Mutating a minibinder against glycerate dehydrogenase

The surface we are looking at belongs to glycerate dehydrogenase from Pseudomonadota. It takes in an exposed strand, the helices beside it, a group of polar loops and a proline-containing tail. Across it lies a binder of 63 residues in three helices.

The target sequence: MRAVFVDCTRELQAVIERRRLVIPDNVDVKLGSPTAQELVELCANADAIFVEHTVIPPVVFDACPSVRAVVFMGTGAGTYIDMTDARRRGIRVATAPGYGDRAVAEHAFALMFAAARSIARMDREIRTGAWLPRGGLQLGGRKVAVIGLGGIGTAFAHLARSIGMNVCAWNRTPRAIDGFVEDIDEALANADVVSVHLALNAETAGLIDRRRLKLPAPGYILVNTARAEIVDQDAMLAFLGEGFIGHAGLDVFPQEPLPRENAYRKLDNVTLTAHAAYMTDDAYEELWRRTLAAFDELRLSATASPVPSNLS

The starting binder: GEYTLVELMVNYEYLAEYLMENYDGFTEEDFEEFFDILEEYADEKGNGTVSEEKFEELFKEFI

The two are predicted to dock like this:
């Protein structure tokens, strides 16, 4: 079984080289972001496709009948692959979830500290010729609301506790973690920091609305490394402008790349990163490891129906 | 039976779609969270695996 990685990024290629990661003899790695026509050429003799960010339309499977498997290098494969069509063709689609949980938790933690100490603002001011010392918030002993307790939120809660913060954590399904509360409003109430770690769906879109954005302590820090649409964007912008939200650390936006005219570009009390929270050497190495493990399992198994008998 | 984490990854989308079809209101995003629970269990208590019985137990607690 031969695989083609059709859309390797420069960042992942650099990690493979820097960490001397193995590229198996039966795996071809291609740098770029191919079109559908280029995918047909790349996959002409492939048994499996590795894909990180490229849409694979059904016409590619029509033109490449040797393809029996896809390894999607992340989550949310359904936005890139027609899953119903893949199933109809007998094409197996594997995923590599969870590879970046620690990287994202650390990034949220970095945004929290950069916000607390105005690091990005003072760096920007010094580079433009100013010398404006700015006071900050010391975080030990402060309340942090951790909203969402998947792998990322749980890792963030552990980091926050390790520096002496008071963690109040909420999740739709209860979790066995110190500081868990059943009511999201209780988690938010008088928090000095709010960190968002929820998946986006119909129930979480706008979950942190205008009312909930007012529950934390005046001047609080809001961190979002999850999805922008979980938070009411108009309300957040208003409260940043008023100073009720003291500072926001944001890795995610309703439109990416962030438009030139976007209001966030004009605020001094935000710290902005370019949807990069997952981008570390360790996360990329883990992603590569999980991708190769999934490929090896697909080679060894013809068909699987893994549903537990008591749920079927 | 028992499932390795790699077997769960290979069958990720199939499992997600099965559960979405059979449990009203269950989303792909719910499965992402449930998968995190499975991984945590496998790593901490399951020696790299999740038994069929434990999978069912964790799922029933999740929903």
């Amino acid at each position: 079984m031969r695989a083609v990685f059709v859309d390797c990024t420069r960042e992942l290629q650099a990690v493979i080289e820097r960490r001397r990661l193995v590229i198996p003899d039966n795996v071809d790695v291609k740098l770029g972001s191919p079109t559908a026509q280029e995918l047909v050429e790349l996959c002409a003799n492939a048994d499996a496709i590795f894909v990180e960010h490229t849409v694979i339309p059904p016409v590619v499977f029509d033109a490449c009948p040797s393809v029996r498997a896809v390894v999607f290098m992340g989550t949310g494969a359904g936005t890139y692959i027609d899953m119903t069509d893949a199933r109809r063709r007998g094409i197996r689609v594997a995923t590599a979830p969870g590879y970046g949980d620690r990287a994202v938790a650390e990034h949220a933690f970095a945004l929290m500290f950069a916000a607390a100490r105005s690091i990005a603002r003072m760096d920007r001011e010094i580079r433009t010729g100013a010398w404006l010392p700015r006071g900050g918030l010391q975080l030990g002993g402060r309340k942090v609301a951790v909203i969402g307790l998947g792998g990322i939120g749980t890792a963030f809660a552990h980091l926050a506790r390790s520096i002496g913060m008071n963690v109040c954590a909420w999740n739709r399904t209860p979790r066995a973690i110190d500081g868990f509360v059943e009511d999201i409003d209780e988690a938010l109430a008088n928090a000095d920091v709010v960190s968002v770690h929820l998946a986006l769906n119909a129930e979480t879109a706008g979950l942190i609305d205008r009312r909930r954005l007012k529950l934390p302590a005046p001047g609080y820090i809001l961190v979002n490394t999850a999805r922008a649409e979980i938070v009411d964007q108009d309300a957040m912008l208003a409260f940043l402008g008023e100073g009720f939200i003291g500072h926001a650390g944001l890795d995610v936006f309703p439109q990416e790349p962030l438009p030139r005219e976007n209001a966030y570009r004009k605020l001094d009390n935000v710290t902005l990163t370019a949807h990069a929270a997952y981008m570390t050497d360790d996360a990329y190495e883990e992603l590569w490891r999980r991708t190769l493990a999934a490929f090896d399992e697909l080679r060894l198994s013809a068909t699987a129906s893994p549903v537990p008998s008591n749920l079927s | 039976g028992e499932y390795t984490l790699v077997e769960l990854m290979v069958n990720y989308e199939y499992l997600a779609e099965y559960l979405m079809e059979n449990y009203d209101g269950f989303t792909e995003e719910d499965f992402e969270e449930f998968f995190d629970i499975l991984e945590e269990y496998a790593d901490e208590k399951g020696n790299g695996t999740v038994s069929e019985e434990k999978f069912e137990e964790l799922f029933k607690e999740f929903i």

All the structures and binding effects here are predicted by computation, and none is measured. At each step a script mutates the best design so far, which we call the parent.

We begin with Leu15Val/Phe55Pro, a predicted loss. In the parent, Leu15 in helix 1 and Phe55 in helix 3 rest against the target's tail. The variant has no reliable placement, but a shorter side chain and a helix-breaking proline could both loosen that grip.

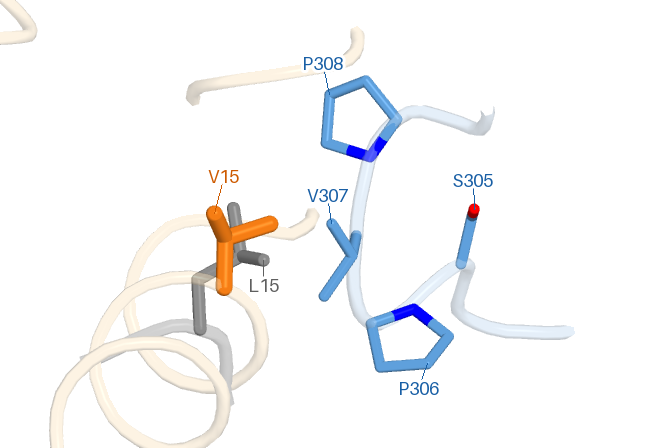
Leu15Val beside target Pro306 and Val307, with the old side chain gray, the new one orange and target residues blue. The close-ups each come from a single predicted structure, whose polar contacts are dashed; the discussion ignores those that don't recur across predictions.

With Tyr12Gln, computed binding goes down sharply. This helix 1 tyrosine lies against target Thr95 and Pro97, and the mutant finds no convincing way to sit. Since the mutation stands alone, we can infer that the ring provides packing that a flexible, polar glutamine cannot.

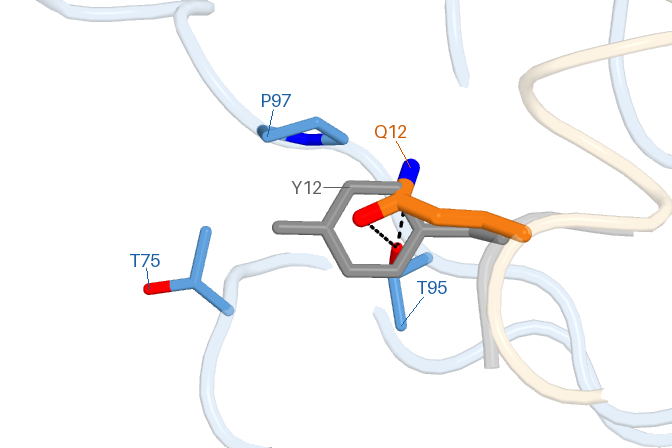
Tyr12Gln with target Thr75, Thr95 and Pro97.

Val6Ile/Glu33Phe comes out behind in the prediction. Val6, in helix 1, touches target Ala293 and Glu297, while Glu33, in helix 2, hydrogen-bonds to target Asn171 and Thr173. The new contacts are uncertain, so either extra bulk against the helix or a greasy ring among polar loops might be responsible.

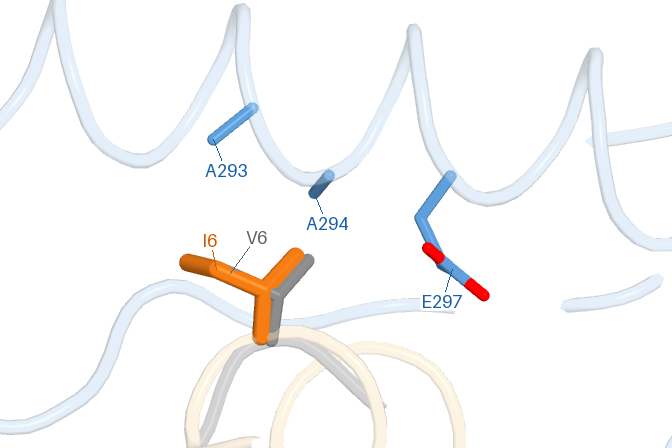
Val6Ile with target Ala293, Ala294 and Glu297.

Tyr3Asn/Glu33Gln/Phe62Leu gives a predicted loss. The parent's Tyr3, in the opening loop, hydrogen-bonds to the backbone of target Pro306, and its Phe62, in helix 3, leans on target Thr173. Two rings and a charge go together, and without a trustworthy pose we cannot divide the blame.

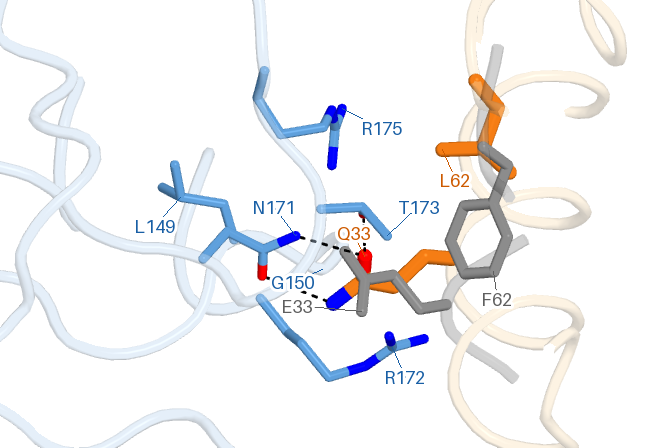
Glu33Gln and Phe62Leu near target Asn171, Thr173 and Arg175.

Met9Asp/Val10Leu falls far behind in the prediction. In helix 1, Met9 makes a backbone-to-backbone hydrogen bond with target Thr95, and Val10 nestles among target Ala94, Ala294, Glu297 and Leu298. The variant cannot be placed confidently. Burying a charge could be costly, and so could crowding the valine's niche.

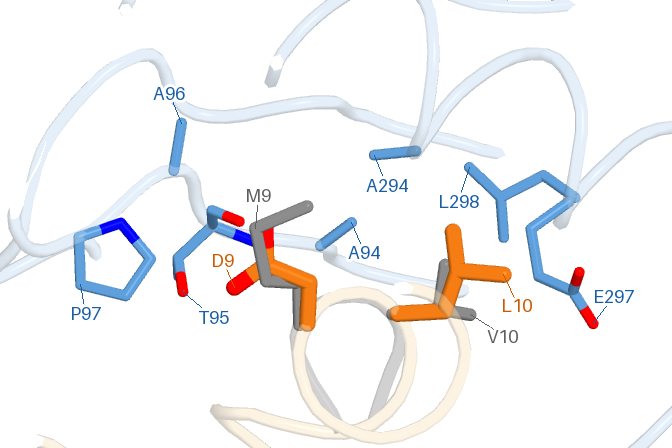
Met9Asp and Val10Leu laid onto the parent's pose, with target Thr95, Pro97, Ala294 and Leu298.

Asn11Tyr/Glu29Tyr/Glu33Ser leaves computed binding about level, so the parent stays. In helix 1, Tyr11 exchanges target Pro306 for Ser301 and Ser305, and in helix 2, Tyr29 adds target Leu200. Binder Ser33 gives up the glutamate's hydrogen bonds, which suggests they are either dispensable or offset by the tyrosines.

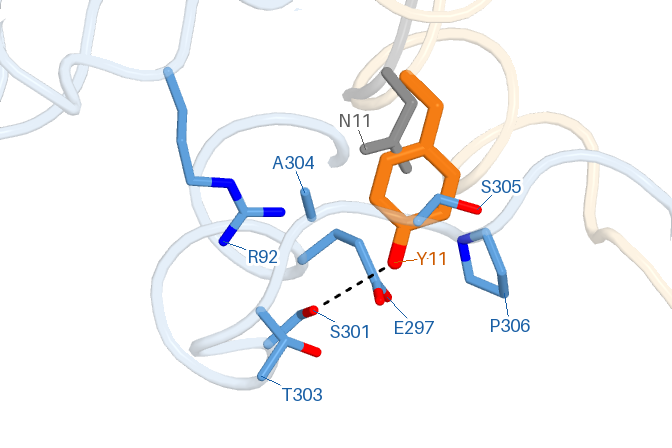
Asn11Tyr with target Ser301, Ser305 and Pro306.

Val10Leu/Glu52Arg brings a large predicted loss. The parent's Glu52, in helix 3, hydrogen-bonds to target Ser309, and no dependable pose shows what arginine does instead. Both variants carrying Leu10 have now fared very badly. That points to a tight niche, although leucine is never tested alone.

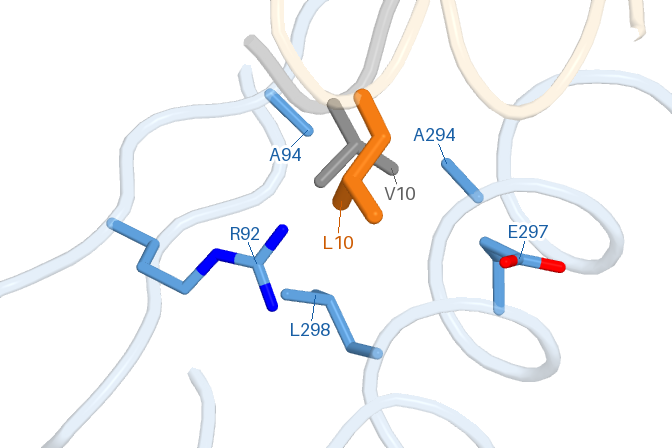
Val10Leu among target Ala94, Ala294, Glu297 and Leu298.

Tyr14Glu/Asp36Ala comes out ahead in the prediction and becomes the parent. Position 14, in helix 1, surrenders its contacts with target Ser305 and Val307. In helix 2, Asp36 hydrogen-bonds to the backbone of target Gly151, which alanine only grazes. But the aspartate also sits near target Asp101, so relief of charge repulsion may outweigh the lost contacts.

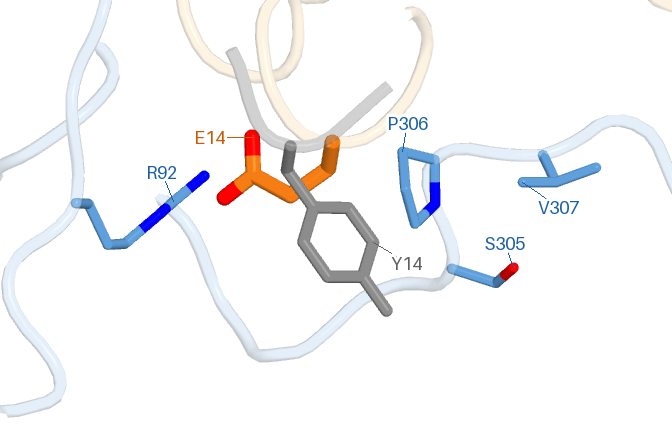
Tyr14Glu with target Ser305, Pro306 and Val307.

Glu52Ala/Glu56Lys makes no real difference to predicted binding and is set aside. Ala52 loses the hydrogen bond to target Ser309, while Lys56, also in helix 3, still hydrogen-bonds to target Asn310, through its backbone. This stretch of tail appears not to need the two acids.

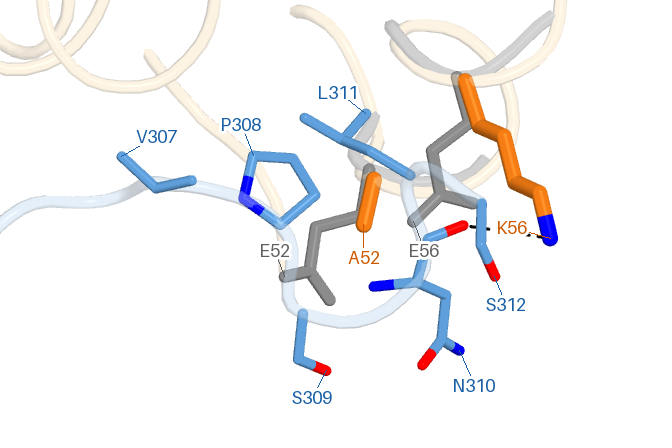
Glu52Ala and Glu56Lys along target Pro308, Ser309 and Asn310.

With Glu13Tyr, computed binding goes up, and we carry the mutation forward. The glutamate in helix 1 already touches target Met83 and Thr95. Tyrosine keeps both, adds packing against target Ala77 and Val93, and hydrogen-bonds to that alanine's backbone. A ring with a polar tip seems to suit this largely nonpolar patch better than a charge does.

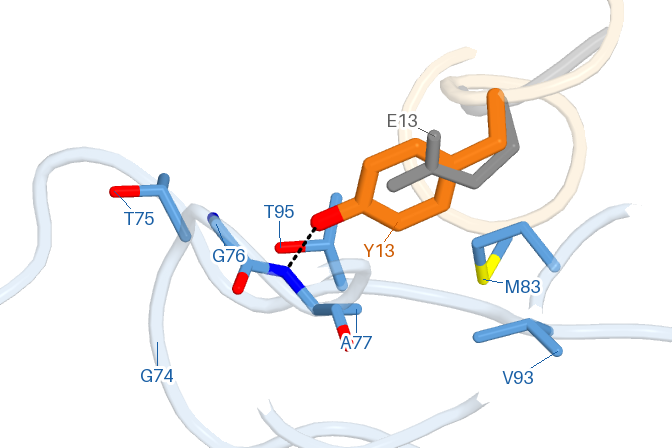
Glu13Tyr with target Ala77, Met83, Val93 and Thr95.

Tyr3Phe is about even in the prediction, so tyrosine stays. Removing the hydroxyl removes the hydrogen bond to target Pro306, while the ring still rests on target Pro308. That bond apparently contributes little.

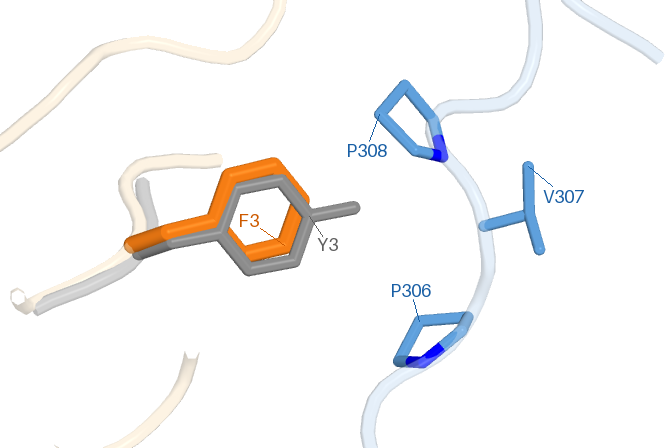
Tyr3Phe beside target Pro306 and Pro308.

For Leu15Phe/Gly25Lys, computed binding holds roughly steady, and neither mutation is kept. Binder position 15 shifts its contact from target Pro306 to Val307, so the tail seems to accommodate a larger nonpolar group. In a binder loop, Gly25 just brushes target Arg172, and lysine finds no lasting partner.

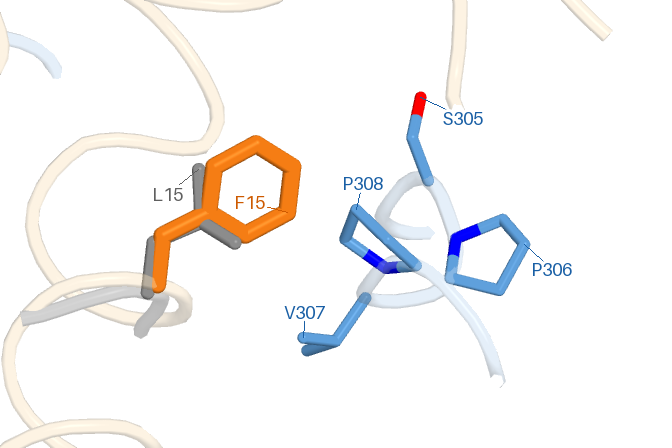
Leu15Phe with target Ser305, Pro306 and Val307.

Ala42Ile/Glu56Ala yields a predicted gain and a new parent. Ala56 still touches target Asn310 but lacks the glutamate's hydrogen bonds, and position 42, in helix 2, has no steady target contact before or after. The contacts do not explain this result, though an effect on the binder's own fold is possible.

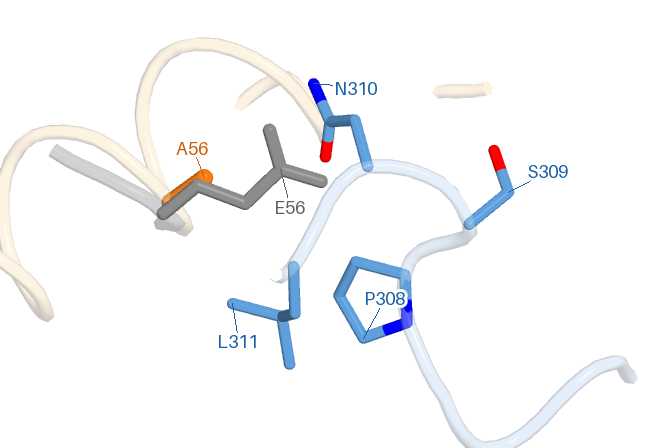
Glu56Ala near target Asn310 and Leu311.

Met9Gln/Tyr13Arg sends computed binding steeply down, and the parent stands. The variant's position on the target is unresolved. Glutamine could in principle keep the backbone bond to target Thr95, so the likelier trouble is polarity: an amide replaces methionine, and a charge replaces the ring lying against target Met83 and Val93.

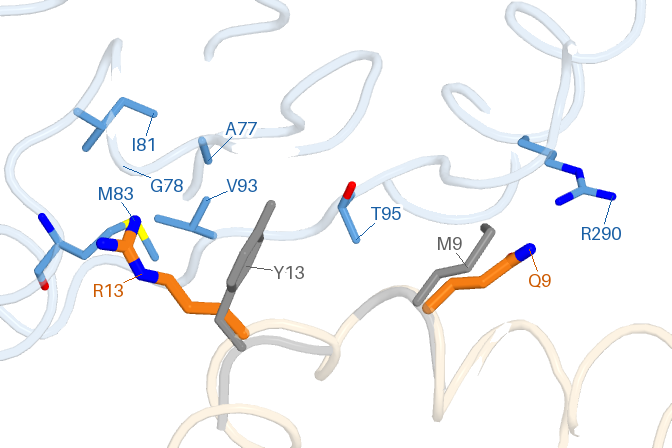
Met9Gln and Tyr13Arg laid onto the parent's pose, with target Met83, Val93, Thr95 and Arg290.

Val6Ala/Glu39Asp/Thr49Val comes out ahead in the prediction and is kept. Ala6 retains the contacts with target Ala293 and Glu297, Asp39 in helix 2 preserves the salt bridge to target Arg290, and loop position 49 still makes no steady contact. Binder Met9 gains packing on target Thr95 and Ala96. Shorter side chains may let the binder settle closer, but no single mutation can take the credit.

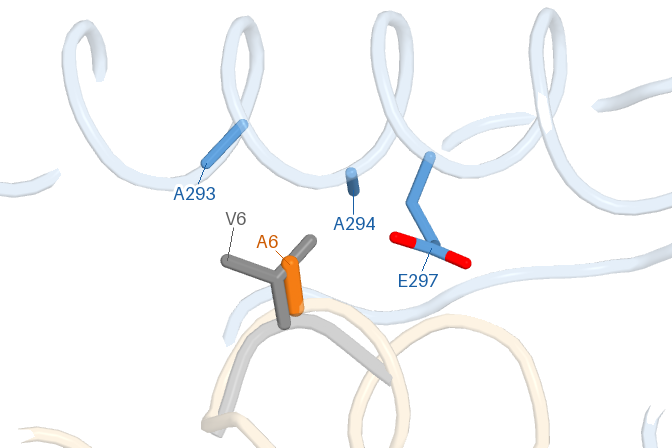
Val6Ala facing target Ala293, Ala294 and Glu297.

That design is the best overall, far ahead of the start in predicted binding, and its interface is modelled with confidence. It carries Val6Ala/Glu13Tyr/Tyr14Glu/Asp36Ala/Glu39Asp/Ala42Ile/Thr49Val/Glu56Ala.

Its sequence: GEYTLAELMVNYYELAEYLMENYDGFTEEDFEEFFAILDEYIDEKGNGVVSEEKFAELFKEFI

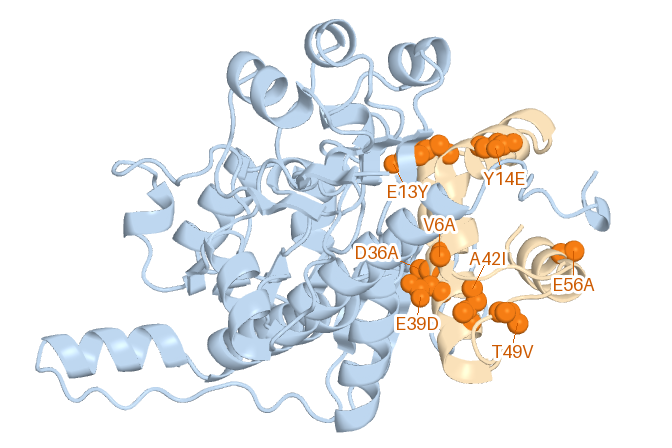
The whole final complex, with the target pale blue, the binder pale orange and side chains that differ from the start as orange spheres.

So what does this target want? The predictions favor an interface built on binder helix 1, with methionine at 9 pairing its backbone with the target's strand, a compact valine at 10, and tyrosines at 12 and 13. Those rings have the clearest support, since single mutations test each. A small residue seems to suit position 6.

Around that core, the favored design meets the target's tail with aromatic or nonpolar side chains at binder positions 3, 15, 18, 55 and 59. Its acids at 17, 30, 33 and 39 pair with target arginines. The predictions argue against glutamine at 12 and, less directly, against polar residues at 9, leucine at 10, charge at 13, proline within helix 3 and an acid at 36 beside target Asp101.